Reading a minibinder's interface with a transglycosylase SLT domain

The surface this binder covers is made of two helical stretches and the loop between them, with exposed aliphatic and aromatic side chains bordered by charged ones. It belongs to a transglycosylase SLT domain-containing protein from an unclassified Nonomuraea. All structures and effects of sequence changes here come from computer prediction, and none is measured.

Target: MDSKRALNGTLISVTAFTTLGATFGATVSATAVWAESKPPIRTGVWTTSAQPKMAAVRPASRNKKIALGHVVQRAWNYQEFRCLDNLWTRESNWNHRALNHSSGAYGIPQALPAGKMSGAGRDWKSNPETQIRWGLAYIKGRYGRPCGAWGHWKSHNWY

Starting binder: QKELTKEEAEQRLMSILLKIRETVGEDNFDDAFDKFIEKGEAFYGKYFGPDTLKEFISFIKDILK

The predicted pose of the binder on its target:
Amino acid sequence: MDSKRALNGTLISVTAFTTLGATFGATVSATAVWAESKPPIRTGVWTTSAQPKMAAVRPASRNKKIALGHVVQRAWNYQEFRCLDNLWTRESNWNHRALNHSSGAYGIPQALPAGKMSGAGRDWKSNPETQIRWGLAYIKGRYGRPCGAWGHWKSHNWY
Amino acid sequence: QKELTKEEAEQRLMSILLKIRETVGEDNFDDAFDKFIEKGEAFYGKYFGPDTLKEFISFIKDILK
Repeated sequence: MDSKRALNGTLISVTAFTTLGATFGATVSATAVWAESKPPIRTGVWTTSAQPKMAAVRPASRNKKIALGHVVQRAWNYQEFRCLDNLWTRESNWNHRALNHSSGAYGIPQALPAGKMSGAGRDWKSNPETQIRWGLAYIKGRYGRPCGAWGHWKSHNWY
Repeated sequence: QKELTKEEAEQRLMSILLKIRETVGEDNFDDAFDKFIEKGEAFYGKYFGPDTLKEFISFIKDILK
């Protein structure tokens, strides 16, 4: 009784698809729209965001893929990833160069102070994976899981 | 007796879809994804329900393409 259906579903997917995808390859890019780019506050320093929608869409899609891999590695389920997505969409819209000019909060997780992310790597300012690793460690340590952090955010508008 | 929990099915499906993307690369992903989902939809549909599985598939495909 054990086996056949679960094995079929899993085995077939791993083995069969690797040979078939070669001929077809239409890619539809994510149409993520940065609807709430952080408005430049009157005191803000303008960054290189001359085309924020285009830049935010590409980095955001790639950044979400990186985070999905880490969520899988931590054995968190789909609901936890949806909570993480909600949280980091509100915080930064997944822009690894997002800066809150009023507070100095920075990057995908909106770390504050920003330099705390250096504990996860020297390249924290420019490397989204370093920011993601730091942010997930912060969430784990303070809230246990992303849905805990998202629940706190919904109640307080911060996490 | 050996049924997956809903959480185990979600985890496994996310892991498999990520692996597909890593294995076949960007140009081959849409076809490989669609073929896997076509064969897996009956199995995974019992853990998610039809509308929830559809949302999951659309969401993950958008992230991984």

The binder has 65 residues and meets the target mainly through its first and third helices. Each mutant is made from the best design so far and compared with it.

Mutant 1. Phe56 to Ile changes a residue in the binder's third helix that rests against target Tyr78. With this edit, the predicted hold on the target tightens. Ile still touches Tyr78, while the binder shifts and its Gln11 reaches target Asn77. A smaller hydrophobic side chain probably lets the helices settle better around the tyrosine. Ile56 is kept.

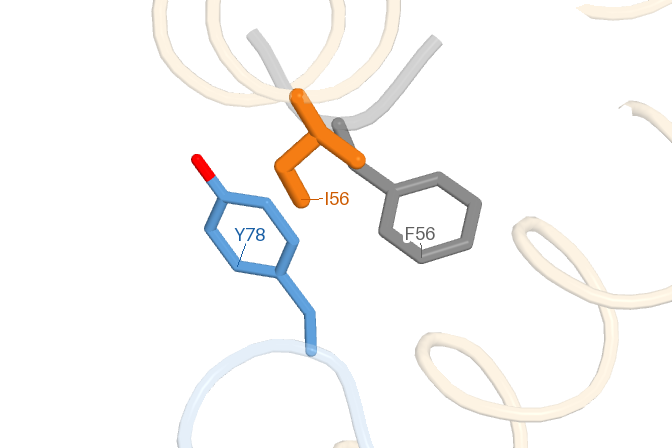
Phe56 to Ile beside Tyr78, with the old side chain gray, the new one orange and target residues blue. Throughout, dashed lines are the polar contacts of just the one model drawn; the discussion ignores those that don't recur across predictions.

Mutant 2. Glu10 to Arg, in the binder's first helix, replaces a residue that hydrogen-bonds to target Asn77 and lies against Tyr78. This may make the binder far weaker, according to the prediction. No reliable bound arrangement emerges. Arg is longer, positive and unable to accept hydrogen bonds as Glu does, which plausibly spoils the fit. Glu10 stays.

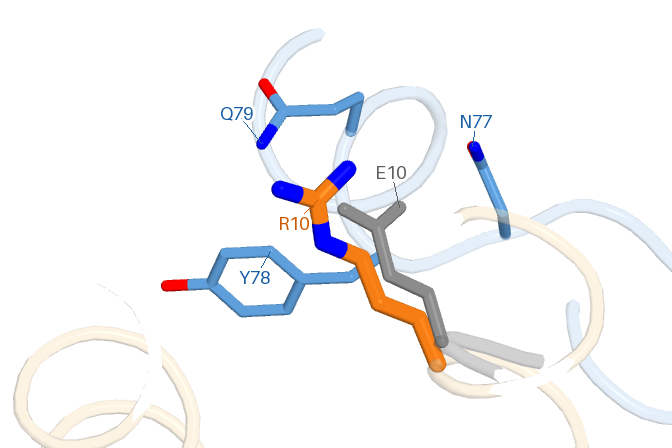
Glu10 to Arg near target Asn77, Tyr78 and Gln79.

Mutant 3. Phe59 to His alters a third-helix ring that sits against target Tyr78, Phe81 and Arg82. The result: a better predicted binder. His keeps the contacts with both aromatics and hydrogen-bonds to target Tyr78 and Asp85. As the binder moves, its Glu10, Gln11 and Glu55 gain hydrogen bonds too. A polar ring seems well suited to this border between aromatic and charged surface, and His59 is carried forward.

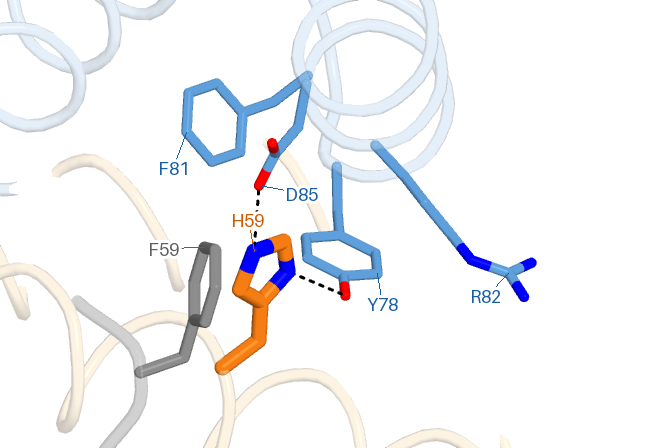
Phe59 to His among target Tyr78, Phe81, Arg82 and Asp85.

Mutant 4. Glu10 to Lys comes with Leu18 to Met, both in the first helix. Glu10 now hydrogen-bonds to target Asn77 and the backbone of Tyr78 and Gln79, while Leu18 touches target Val72. The pair seems strongly unfavorable to predicted binding. The model cannot place the binder with confidence. Lys is the natural suspect, given the Arg result, but the two edits cannot be separated. Both are dropped.

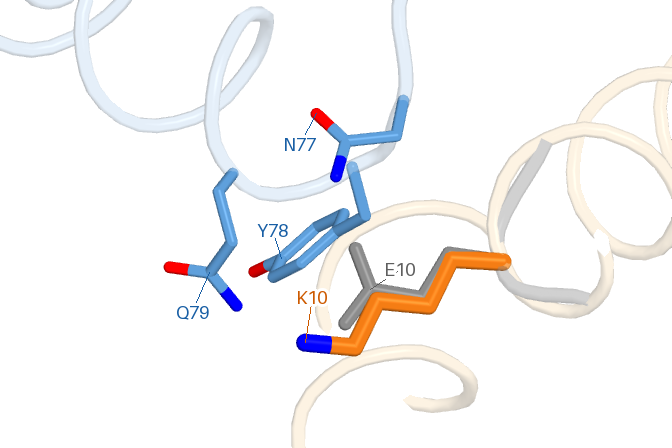
Glu10 to Lys near target Asn77, Tyr78 and Gln79.

Mutant 5. Glu10 to Phe puts an uncharged ring in place of the same hydrogen-bonding acid. As a result, predicted affinity decreases, and Glu10 stays. Phe still lies against target Asn77 and Tyr78, but the hydrogen bonds vanish and binder Glu7 and Gln11 lose touch with Asn77. All three replacements suggest that this spot needs a hydrogen-bond acceptor, with positive charge perhaps an added penalty.

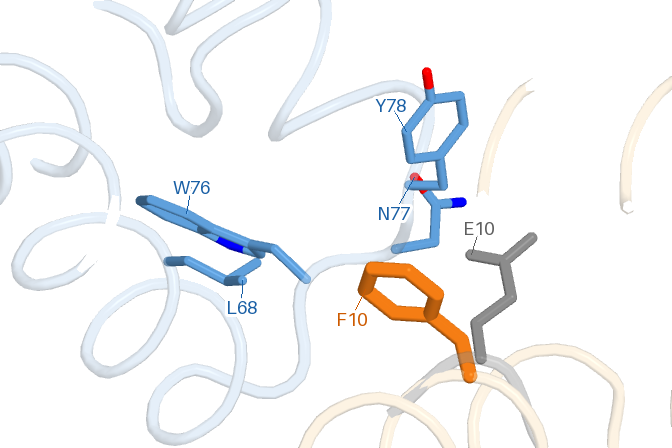
Glu10 to Phe with target Leu68, Trp76, Asn77 and Tyr78.

Mutant 6. Arg21 to Gln removes a positive charge in the first helix that sits close to another, target Lys65. Should this edit be adopted, the target is expected to be held more weakly. Gln does hydrogen-bond to Lys65, but the binder shifts and its Leu64 leaves target Leu68. That lost packing may outweigh the relief of repulsion, so Arg21 remains.

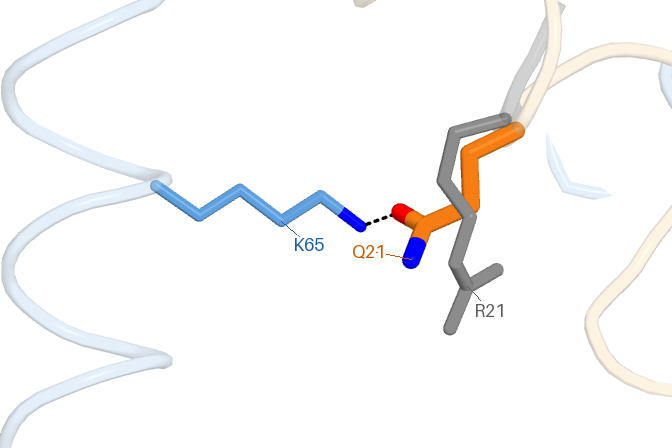
Arg21 to Gln beside target Lys65.

Mutant 7. Gln11 to Val is combined with Ile63 to Val. In the first helix, Gln11 touches target Ala75 and Asn77 and hydrogen-bonds to the Ala75 backbone; in the third, Ile63 contacts target Lys64, Lys65 and Phe81. With both edits, the modelled grip tightens. Val11 keeps both neighbors without the hydrogen bond. Val63 gives up Lys65 but makes a backbone hydrogen bond to target Ser61, and binder Met14 reaches target Leu68. Shorter side chains may allow closer seating, though neither edit can be credited alone. Both are kept.

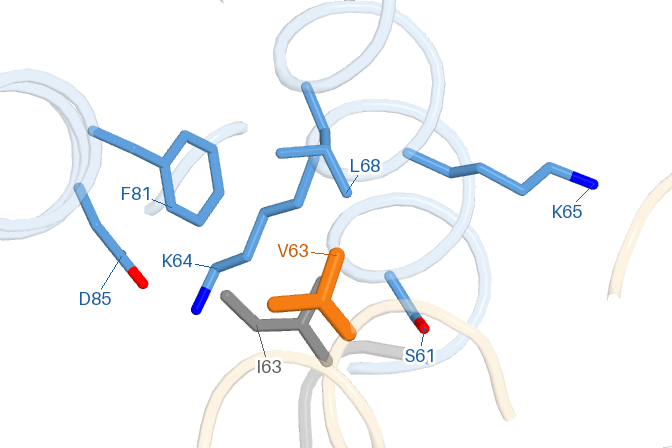
Ile63 to Val with target Ser61, Lys64, Lys65 and Phe81.

Mutant 8. Ser15 to Ala is paired with Pro50 to Ala. Ser15, in the first helix, only grazes target Val72, and Pro50, in the third, has no lasting contact. The pair may leave the binder about equally potent in the prediction. Despite a shift in position, neither alanine engages the target further, which probably explains the indifference. Neither is kept.

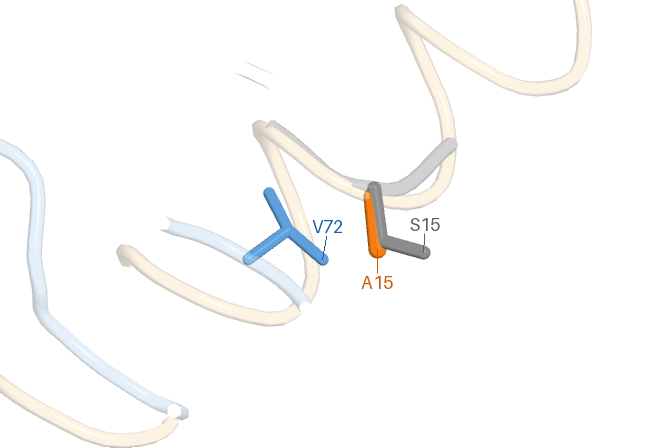
Ser15 to Ala near target Val72.

Mutant 9. Glu7 to Pro changes a residue early in the first helix that leans on target Asn77. The prediction: essentially no change in binding. Pro makes the same contact, and a helix's first turn often tolerates proline. The charge here appears dispensable, but with no gain Glu7 stays.

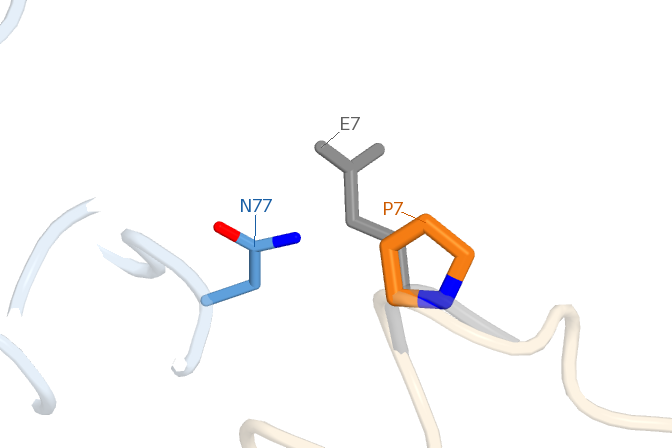
Glu7 to Pro beside target Asn77.

Mutant 10. Ile20 to Leu swaps isomers at a first-helix position with no steady target contact. It seems inconsequential for predicted binding. Leu also stays clear of the target and presumably serves the fold equally well. Ile20 is retained.

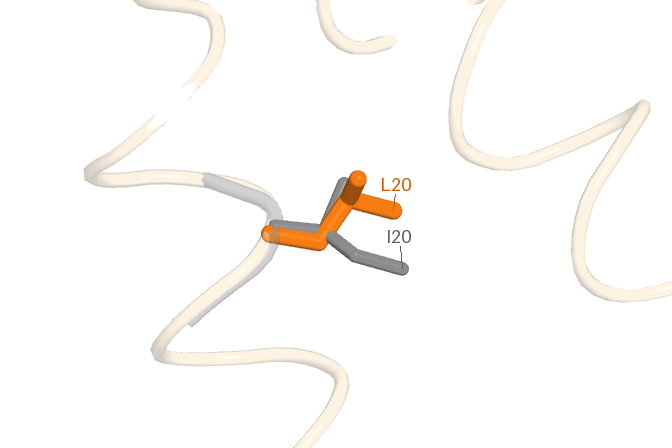
Ile20 to Leu, with no target residue near enough to show.

Mutant 11. Lys19 to Glu reverses a first-helix charge that has no regular partner on the target. After this edit, computed affinity holds about level. Glu finds no partner either, so the charge probably matters little here. Lys19 stays.

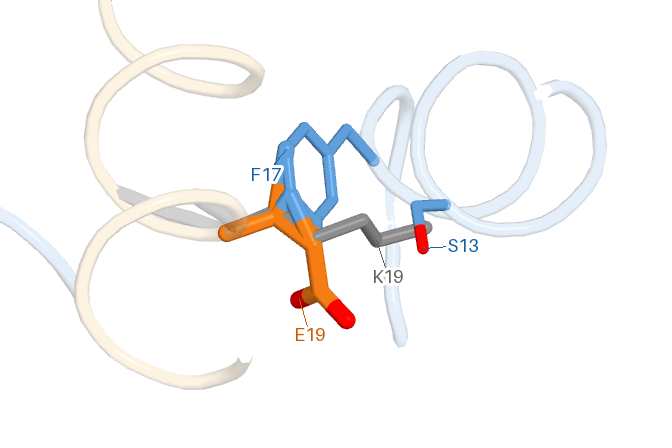
Lys19 to Glu with target Ser13 and Phe17.

Mutant 12. Ile60 to Asn changes a third-helix residue nestled against target Leu68, Tyr78 and Phe81. Should it be adopted, the model expects the target to be held far more weakly. Asn only brushes Leu68 and Tyr78 and loses Phe81. A polar amide is likely a poor filler for this hydrophobic patch, and Ile60 stays.

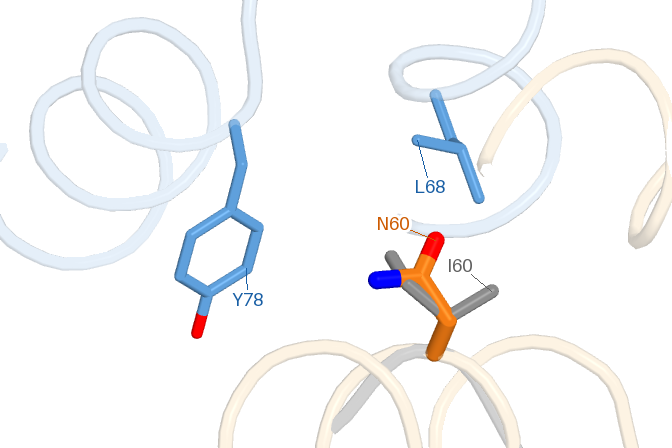
Ile60 to Asn near target Leu68 and Tyr78.

Mutant 13. Asp31 to Glu lengthens an acid in the binder's second helix that makes no consistent target contact. With this edit, the predicted hold is about unchanged. The binder shifts, but Glu still reaches nothing on the target, and the edit is set aside.

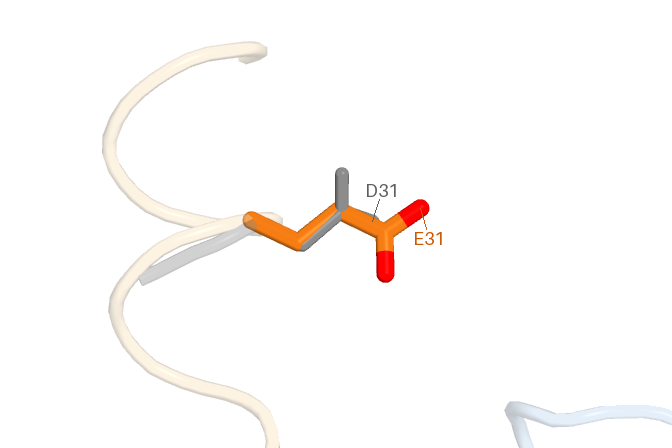
Asp31 to Glu, with no target residue close enough to draw.

Mutant 14. Arg21 to Val puts a short, branched side chain at the position facing target Lys65. This may render the binder much less potent, by the prediction. Val scarcely reaches Lys65, and the binder shifts so that its Ile60 loses target Tyr78. Both Gln and Val cost the third helix a hydrophobic contact, so Arg may help set the binder's orientation, though its own contacts don't show how. It is retained.

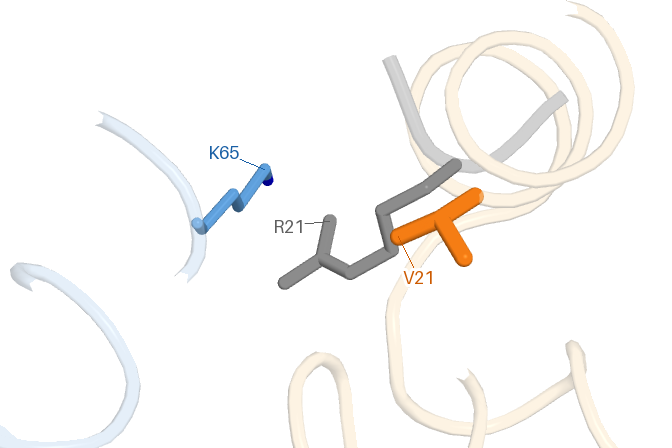
Arg21 to Val beside target Lys65.

Mutant 15. Glu7 to Asp shortens the first-helix acid resting on target Asn77. The outcome: about the same predicted binding. Asp gains a hydrogen bond to Asn77 while binder Glu10 loses its own, so the two changes plausibly cancel. Glu7 stays.

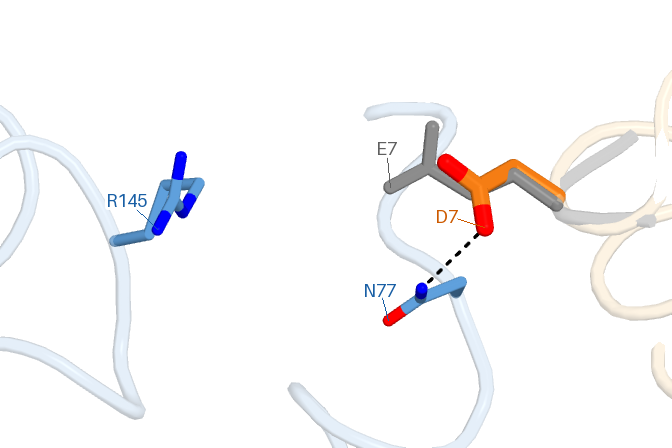
Glu7 to Asp with target Asn77 and Arg145.

Mutant 16. Met14 to Val changes a first-helix residue that spans target Leu68, Asn77 and Tyr78. It appears highly unfavorable to computed binding. Val keeps Leu68 and Tyr78 but misses Asn77, as binder Glu7 now does too. Val probably lacks the reach and flexibility of Met, and its branching suits helices less well. Met14 stays.

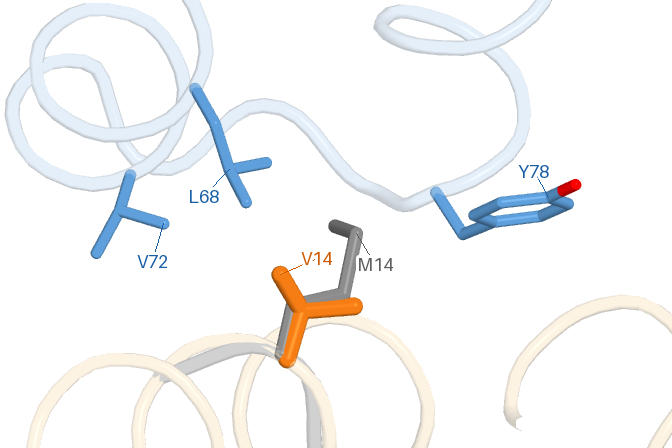
Met14 to Val among target Leu68, Val72 and Tyr78.

The best design overall is mutant 7, which carries Gln11 to Val, Phe56 to Ile, Phe59 to His and Ile63 to Val. Its interface is modelled with confidence, and it is predicted to bind far better than the starting design.

Final binder: QKELTKEEAEVRLMSILLKIRETVGEDNFDDAFDKFIEKGEAFYGKYFGPDTLKEIISHIKDVLK

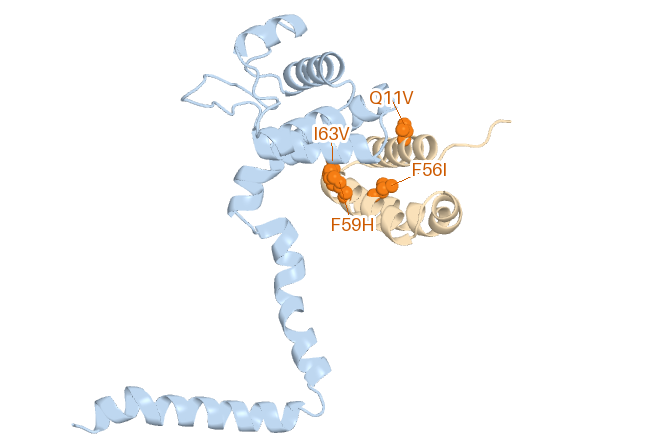
The final complex, with the target pale blue, the binder pale orange and the side chains that differ from the start as orange spheres.

The predictions favor a binder that surrounds target Tyr78 and covers neighboring Leu68 and Phe81. That means a long, flexible hydrophobic side chain at binder position 14, and aliphatic ones such as Ile at 56 and 60. Val at 11 and 63 is favored as a pair.

Around this core, the favored polar residues are Glu10, accepting hydrogen bonds at target Asn77 and the Tyr78 backbone, and His59, linking target Tyr78 and Asp85. Binder Glu26 and Glu55 form salt bridges with target Arg58 and Arg82, though neither was varied. Binder positions 7, 15, 19, 20, 31 and 50 tolerate the changes tried.

The predictions argue against a positive or aromatic residue at binder position 10, a short branched one at 14, and a polar one like Asn at 60. They also favor leaving binder Arg21 in place: despite its like charge beside target Lys65, both neutral replacements fare worse.